Researcher: A phenylalanine sits on a loop of the target, beside a helical surface of hydrophobic and acidic side chains. The protein is a PTS EIIA type-4 domain-containing protein from Eubacteriales, possibly just one domain of it, and our design is a 68-residue minibinder.

Target: MIGLTIVTHGDMAKGIVTALNLILGEQEKLKTVGLYEGADFDEFKESVKNAVVDTNEGQGTLIMVDLYGASPYNASAYNMSYFQENHIPVRLLTGVNLPMVITAASMRDSFESVDELYEAVMAEAKDGIKEMLQELG

Starting binder: NNDDLLYLYSIALRGVRYLIRKHPGKRRRLRRVERELEEGRREARESGYADRRVVLKLIKEIAEVMKS

The two are predicted to dock like this:
């Protein structure tokens, strides 16, 4: 099973998991890490590392973060040397949304590795954003 | 509810179609699951009722083809 880790500002990750569970039911090997006001950034980096390690079963972990280049992204990127040294395959997608997480959780067992999974998940995340009048159109 | 499960059928259909393009050696078996997904989605749309267990079983069948 490919692991999943969602890293966001505040309760965003938890809210996404609540919504995911309404559609798919409870999911194994899925962890959330939230960044809150006043947080120690070194502790936050460690929490992200631990979530990735705890979800990896040998096929890697997909990290999904809110904003490119913001603290959840940077904390995850800081841990990449550790993941590489410990042979933990990791891919990371930014701009997390519910279509992204539904696709990752429901389809991950159909992919051999996180390196194959992330492309399909990224495509669904982008495709899940529609403008109503163009769709009716 | 039914609209949420119709959405899940659509994700699974796009997922299996992606895998058909990437794995031509499994295309025949994946297309069989694709047809079951299409039929299941059509029946759910027409009846107004979808069963989550049926959708999840079909998604598991995709994984079984990919692991074989």
């Amino acid at each position: 099973m490919i692991g999943l880790t969602i890293v966001t500002h505040g309760d965003m990750a938890k809210g996404i998991v609540t919504a995911l569970n309404l559609i798919l039911g409870e999911q194994e090997k899925l962890k959330t890490v939230g960044l809150y006001e006043g947080a120690d950034f070194d502790e936050f980096k460690e929490s992200v590392k631990n979530a990735v390690v705890d979800t990896n079963e040998g096929q890697g972990t997909l990290i999904m973060v809110d904003l490119y280049g913001a603290s959840p992204y940077n904390a995850s990127a800081y841990n990449m040397s550790y993941f590489q040294e410990n042979h933990i395959p990791v891919r990371l997608l930014t701009g997390v949304n519910l279509p992204m997480v539904i696709t990752a959780a429901s389809m991950r067992d159909s992919f051999e590795s996180v390196d194959e999974l992330y492309e399909a998940v990224m495509a669904e995340a982008k495709d899940g954003i529609k403008e109503m009048l163009q769709e009716l159109g | 509810n039914n609209d949420d499960l119709l959405y899940l059928y659509s994700i699974a259909l796009r997922g299996v179609r992606y895998l058909i393009r990437k794995h031509p050696g499994k295309r025949r078996r994946l297309r069989r699951v694709e047809r079951e997904l299409e039929e299941g989605r059509r029946e759910a749309r027409e009846s107004g009722y979808a069963d989550r267990r049926v959708v999840l079983k079909l998604i598991k069948e995709i994984a079984e083809v990919m692991k074989s």

Modeller: That phenylalanine is F111, and the binder meets the site with its first and third helices. Every structure and outcome here is computed, not measured. Swapped residues are always the binder's, and their contact partners are the target's. Each step is compared with the template, the best design so far.

Researcher: Take G15→V/Y18→F, in the first helix. G15 grazes target M107, while Y18 lies against F111 and A120 and hydrogen-bonds to E119. How does this change predicted affinity?

Modeller: It probably raises it, and this becomes the template. V15 packs against M107 and F111. F18 gives up the hydrogen bond but rests on F111, E119 and A120. Valine plausibly fills a hydrophobic space that glycine leaves empty, though the swaps come together.

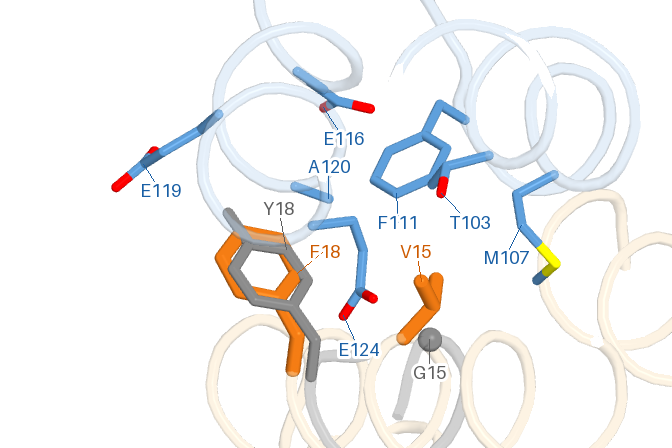
G15→V/Y18→F near target M107, F111, E119 and A120, with old side chains gray, new ones orange and target residues blue. Each close-up shows one of several predicted models, with close polar atoms joined by dashes; the description keeps to bonds found in a majority of the models.

Researcher: V16 has no steady partner, and I62, in the third helix, brushes M107 and S110. With V16→T/I62→V, would you predict a stronger or weaker binder?

Modeller: Stronger, so both swaps carry forward. T16 also stays clear of the target, and V62 only brushes S110. The contacts don't explain the gain.

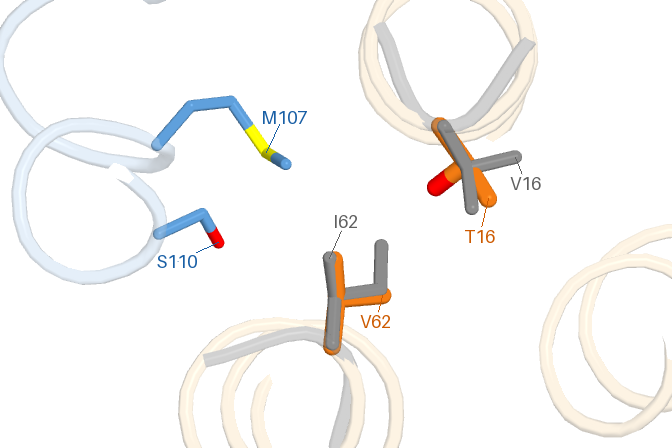
V16→T/I62→V, with target M107 and S110.

Researcher: L8 rests on target L24, and M66 on S110. Does L8→A/M66→H give better predicted affinity than the template?

Modeller: No, far poorer. A8 hardly reaches L24, while H66 packs along S110, F111 and E112 and hydrogen-bonds to the backbone there. Lost hydrophobic contact at position 8 may outweigh those additions, or histidine may itself be costly.

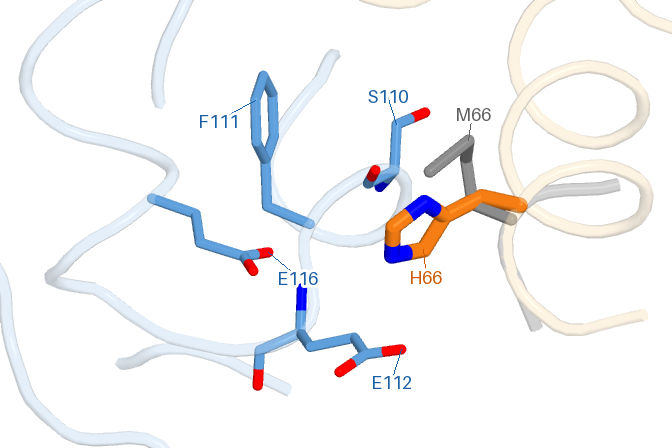
M66→H beside target S110, F111 and E112.

Researcher: A12 skims M107. A63 sits against D109, with a backbone hydrogen bond to S110. What does A12→N/A63→L do to predicted affinity?

Modeller: It probably lowers it sharply. No reliable pose emerges, so there are no new contacts to read. A polar amide beside methionine and a bulky leucine against the target are both plausible culprits.

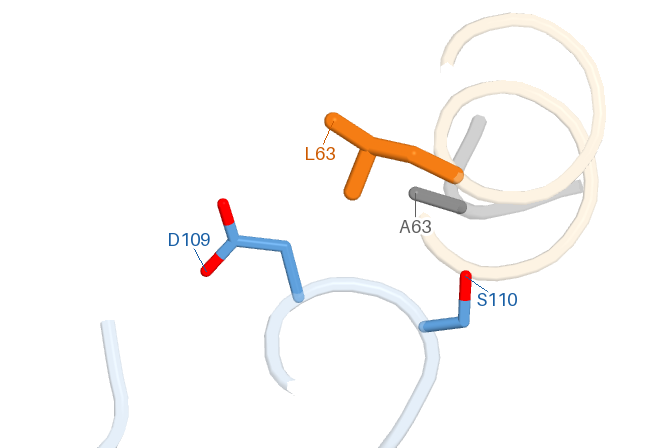
A63→L beside target D109 and S110.

Researcher: R14 lies on E124 and forms salt bridges with E124 and D127, and L19 leans on F111. Would R14→N/L19→H make a stronger or weaker binder in the model?

Modeller: Neither; it is comparable, and the template stays. N14 hydrogen-bonds to E124, while H19 keeps the F111 contact and hydrogen-bonds to S110. These bonds may offset the lost salt bridges.

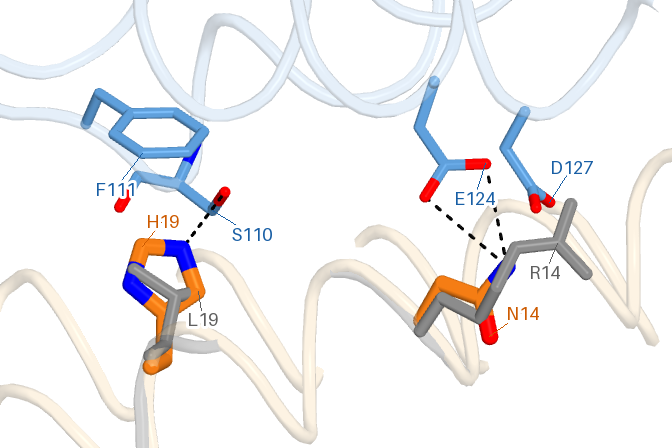
R14→N/L19→H, with target S110, F111, E124 and D127.

Researcher: Consider A63→G/K67→N. A63 touches D109 and bonds to S110, while K67 just reaches D109. Is predicted affinity better than the template's?

Modeller: No, poorer. G63 keeps the backbone hydrogen bond but loses the D109 packing, and N67 bonds to the backbone of D109. Glycine may loosen the helix, and removing lysine takes a positive charge away from an acid.

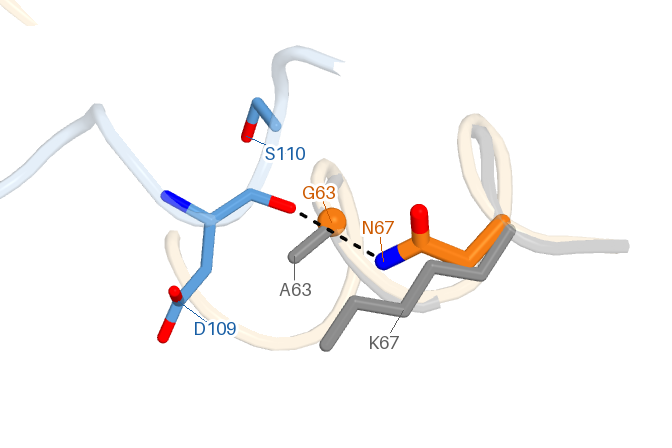
A63→G/K67→N beside target D109 and S110.

Researcher: F18 covers F111, E119 and A120, and R52 hovers over target N21 through G25. How does F18→Y/R52→F shift predicted affinity?

Modeller: It probably leaves it about unchanged, so the template stands. Y18 keeps the same packing and regains the E119 hydrogen bond, while F52 merely grazes I23. Either ring seems acceptable at 18, which hints that V15 matters more in the first step.

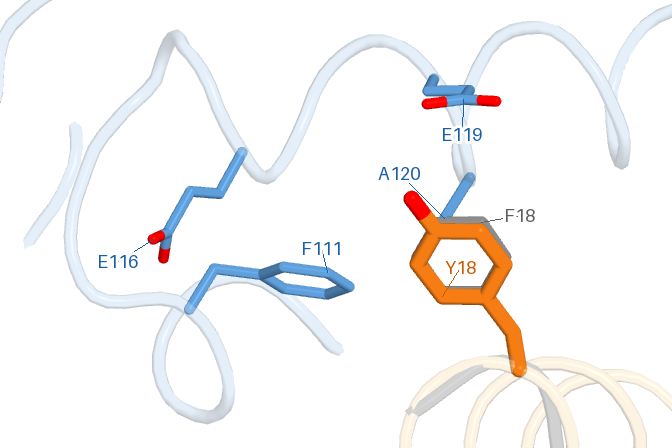
F18→Y among target F111, E119 and A120.

Researcher: A12 is barely in reach of M107, and R14 pairs with E124 and D127. If we make A12→M/R14→Q, do you expect a stronger or weaker binder?

Modeller: Weaker. M12 packs on M107 and Q14 hydrogen-bonds to E124, but the salt bridges go and binder I11 loses target I102. Since asparagine at 14 is tolerated alongside H19, lost charge may not be the whole reason; the long methionine could disturb nearby packing.

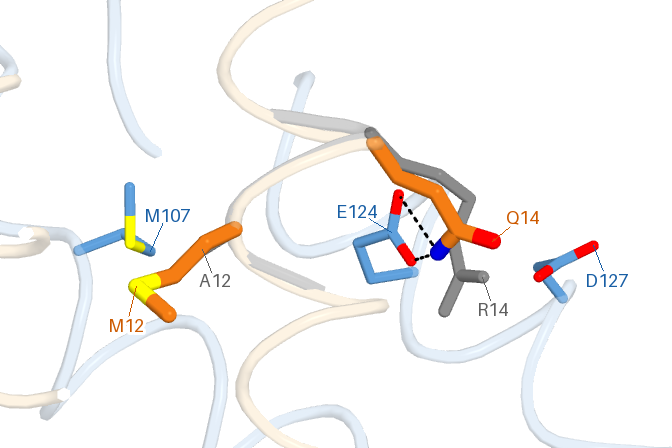
A12→M/R14→Q, with target M107, E124 and D127.

Researcher: D4 lightly touches target I23, as A12 does M107. Does D4→K/A12→V improve on the template's predicted affinity?

Modeller: Yes, and it becomes the template. K4 lies along I23 and hydrogen-bonds to the backbone of target L22, while V12 packs on M107. Lysine offers a hydrocarbon stem with a donor at its tip, and valine adds compact hydrophobic bulk. Either or both could account for the gain.

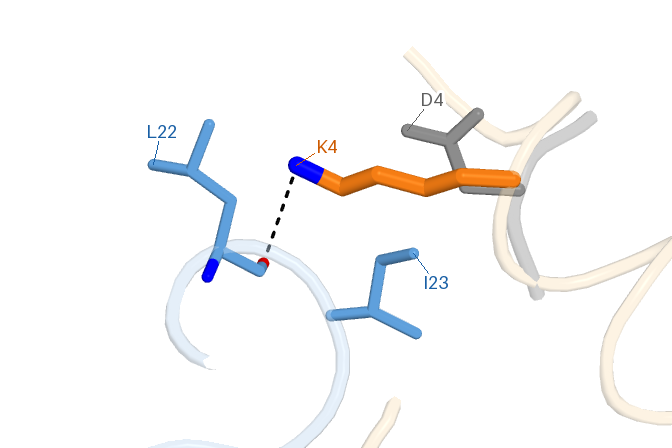
D4→K beside target L22 and I23.

Researcher: Now R14→E/L56→G. R14 bridges to E124 and D127, and L56 skims target L24. What happens to predicted affinity?

Modeller: It probably falls steeply, and the model finds no convincing pose. Glutamate would face acids that repel it, and glycine could destabilize the third helix.

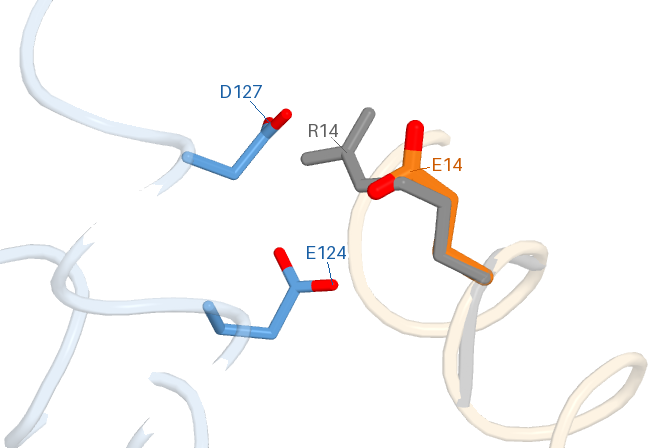
R14→E laid onto the earlier design's pose, with target E124 and D127.

Researcher: K4 contacts target L22 and I23, and A63 contacts D109 and S110. Would K4→I/A63→V be predicted stronger or weaker?

Modeller: Weaker. I4 still packs on I23, and V63 on D109, but the hydrogen bonds at both positions disappear. Isoleucine has no side-chain donor, and branched valine may hold the helix away from S110.

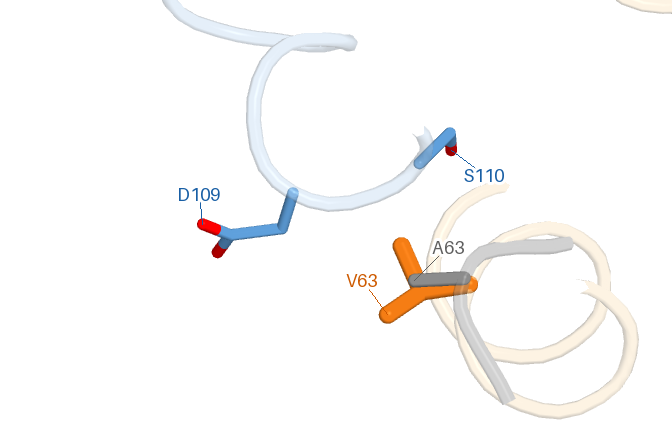
A63→V beside target D109 and S110.

Researcher: Binder K22 grazes E119, and A63 sits against D109, bonded to S110. Does K22→F/A63→I bring better predicted affinity?

Modeller: No, much poorer. F22 finds no steady partner. I63 presses on D109 and S110 without the backbone hydrogen bond. Together with leucine and valine, this suggests little room at 63, though each comes with another swap.

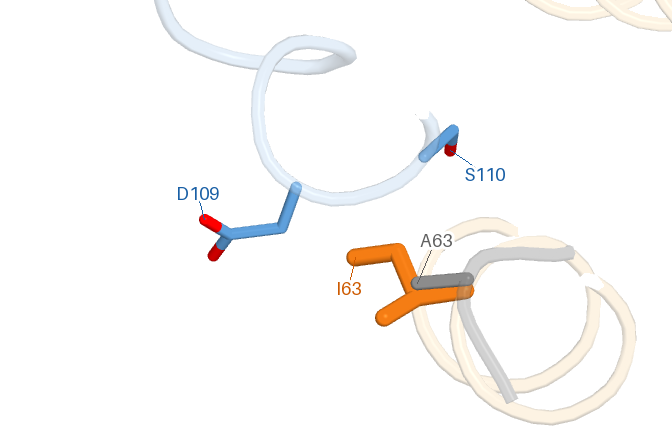
A63→I beside target D109 and S110.

Researcher: R14 has its salt bridges to E124 and D127, and L19 its contact with F111. How does R14→I/L19→F affect predicted affinity?

Modeller: It probably lowers it greatly. I14 touches E124 but offers it no polar partner. F19 lies on S110 and F111, while binder F18 loses F111 and A120. The new ring may be displacing its neighbor.

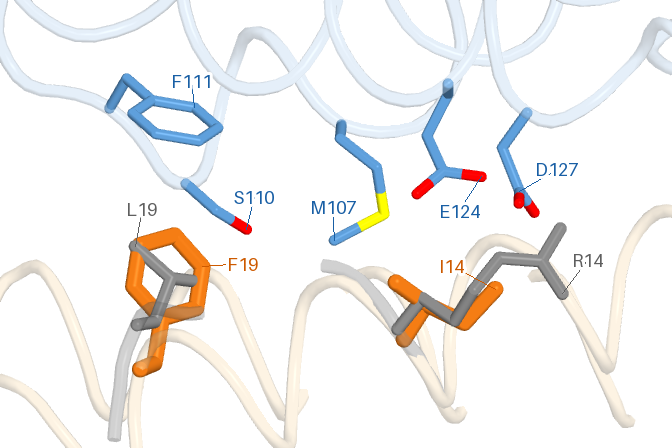
R14→I/L19→F, with target S110, F111, E124 and D127.

Researcher: L5 brushes target I23, and I11 nestles against I102, T103 and E124. Would you expect L5→R/I11→T to bind more strongly or more weakly?

Modeller: More weakly. R5 makes no lasting contact, and T11 holds only T103. Threonine is probably too short and polar to cover the hydrophobic surface around I102.

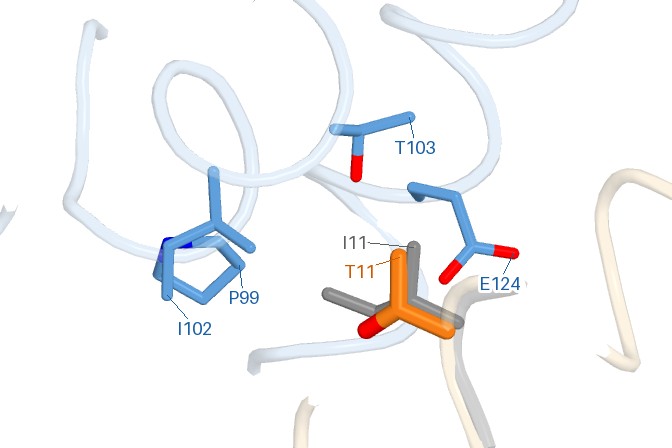
I11→T near target I102, T103 and E124.

Researcher: Y7 rests on P99, and V15 on M107 and F111. Does Y7→N/V15→F beat the template in predicted affinity?

Modeller: No, it is far poorer, with no trustworthy pose. Phenylalanine may overfill the space valine occupies, and asparagine removes a ring that suits proline's flat face.

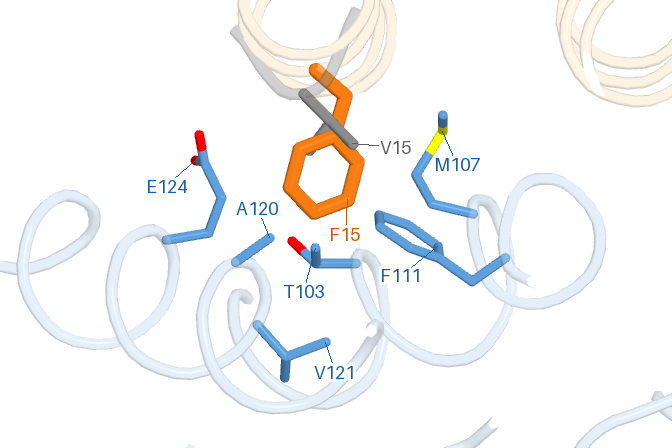
V15→F among target T103, M107, F111 and A120.

Researcher: L8 touches target L24, while I11 spans I102, T103 and E124. How would L8→F/I11→T alter predicted affinity?

Modeller: It would probably cut it heavily. F8 reaches L24, I102 and S106, and T11 touches T103 and E124 but again misses I102. The drop exceeds that of the other step with T11, so the ring may crowd the interface despite its wider reach.

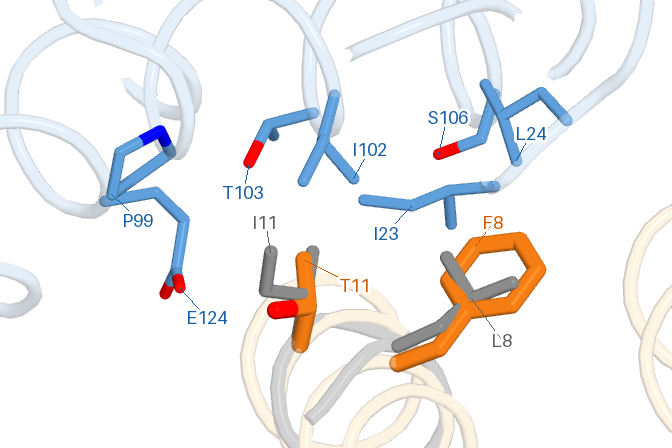
L8→F/I11→T, with target L24, I102, T103, S106 and E124.

Researcher: V12 and V15 both lie on M107, and V15 also meets F111. With V12→A/V15→A, is the modelled binder stronger or weaker?

Modeller: Weaker. A12 scarcely reaches M107, and A15 keeps M107 but loses F111. Binder K22 and H23 gain polar contacts with E119 and E116, apparently without making up for it. This supports the value of the valines as a pair.

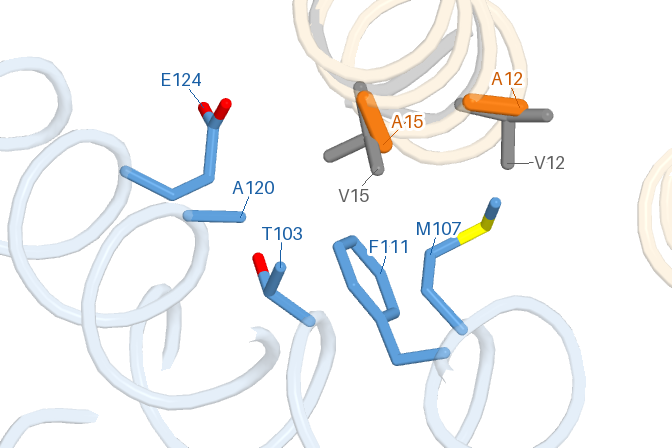
V12→A/V15→A near target M107 and F111.

Researcher: L19 leans on F111, and V62 lightly touches M107 and S110. Does L19→W/V62→I give better predicted affinity?

Modeller: No, far poorer. W19 packs on S110 and F111 and hydrogen-bonds to S110, while I62 packs on M107. But binder F18 loses F111 and A120, and A63 loses its bond to S110. As with phenylalanine, a large ring at 19 seems to unseat its neighbors, though I62 may contribute.

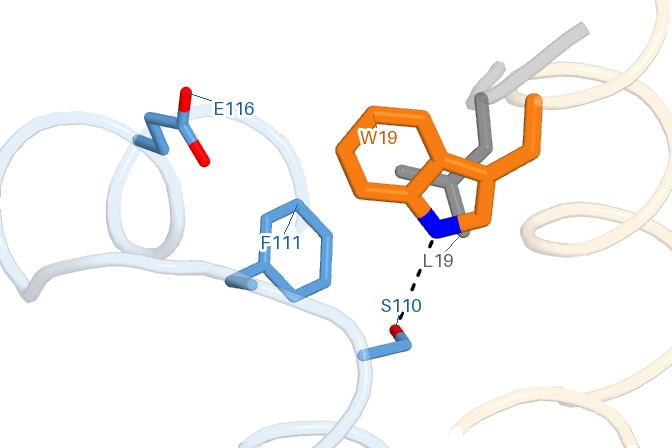
L19→W beside target S110 and F111.

Researcher: L5 skims target I23, and L19 sits on F111. What does L5→F/L19→K do to predicted affinity?

Modeller: It probably lowers it. F5 packs on I23, and K19 lies across S110 and F111, bonding to the S110 backbone. Binder F18 again loses F111, suggesting that a long side chain at 19 can also interfere.

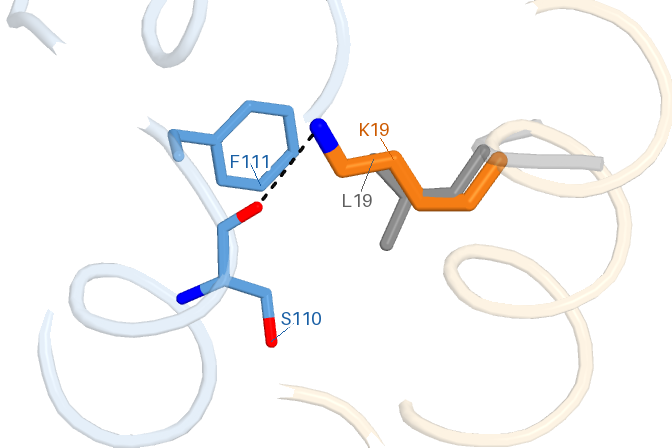
L19→K beside target S110 and F111.

Researcher: Which design comes out best overall?

Modeller: The one carrying D4→K/A12→V/G15→V/V16→T/Y18→F/I62→V. It is predicted to bind far better than the start, with a confidently modelled interface.

Final binder: NNDKLLYLYSIVLRVTRFLIRKHPGKRRRLRRVERELEEGRREARESGYADRRVVLKLIKEVAEVMKS

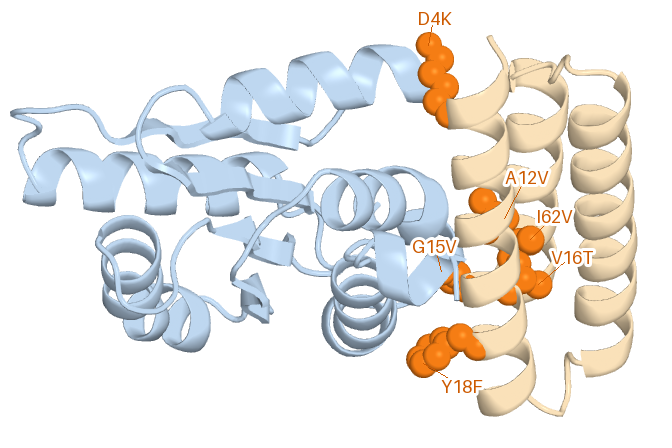
The whole final complex, with the target pale blue, the binder pale orange and side chains that differ from the start as orange spheres.

Researcher: So what does this target want from a binder?

Modeller: Allowing for swaps always coming in pairs, the predictions favor closely fitted hydrophobic side chains along the first helix. That means valines at 12 and 15 over target M107 and F111, isoleucine at 11 on I102 and T103, and leucine at 8 on L24. Position 18 takes phenylalanine or tyrosine, with leucine beside it at 19, where histidine may also be tolerated.

Around that core, they favor K4 reaching the target's L22 backbone, Y7 on P99, and R14 facing E124 and D127, although asparagine at 14 holds level when paired with H19. On the third helix, I59 meets S106 and M107, M66 meets S110, K67 meets D109, and alanine at 63 appears to let the helix sit close.

They disfavor large rings at 8, 15 and 19, acidic or hydrophobic residues at 14, glycine or added bulk at 63, and trimming the hydrophobic side chains at 8, 11, 12 and 15. Extra hydrogen bonds seldom appear to repay the loss of that packing.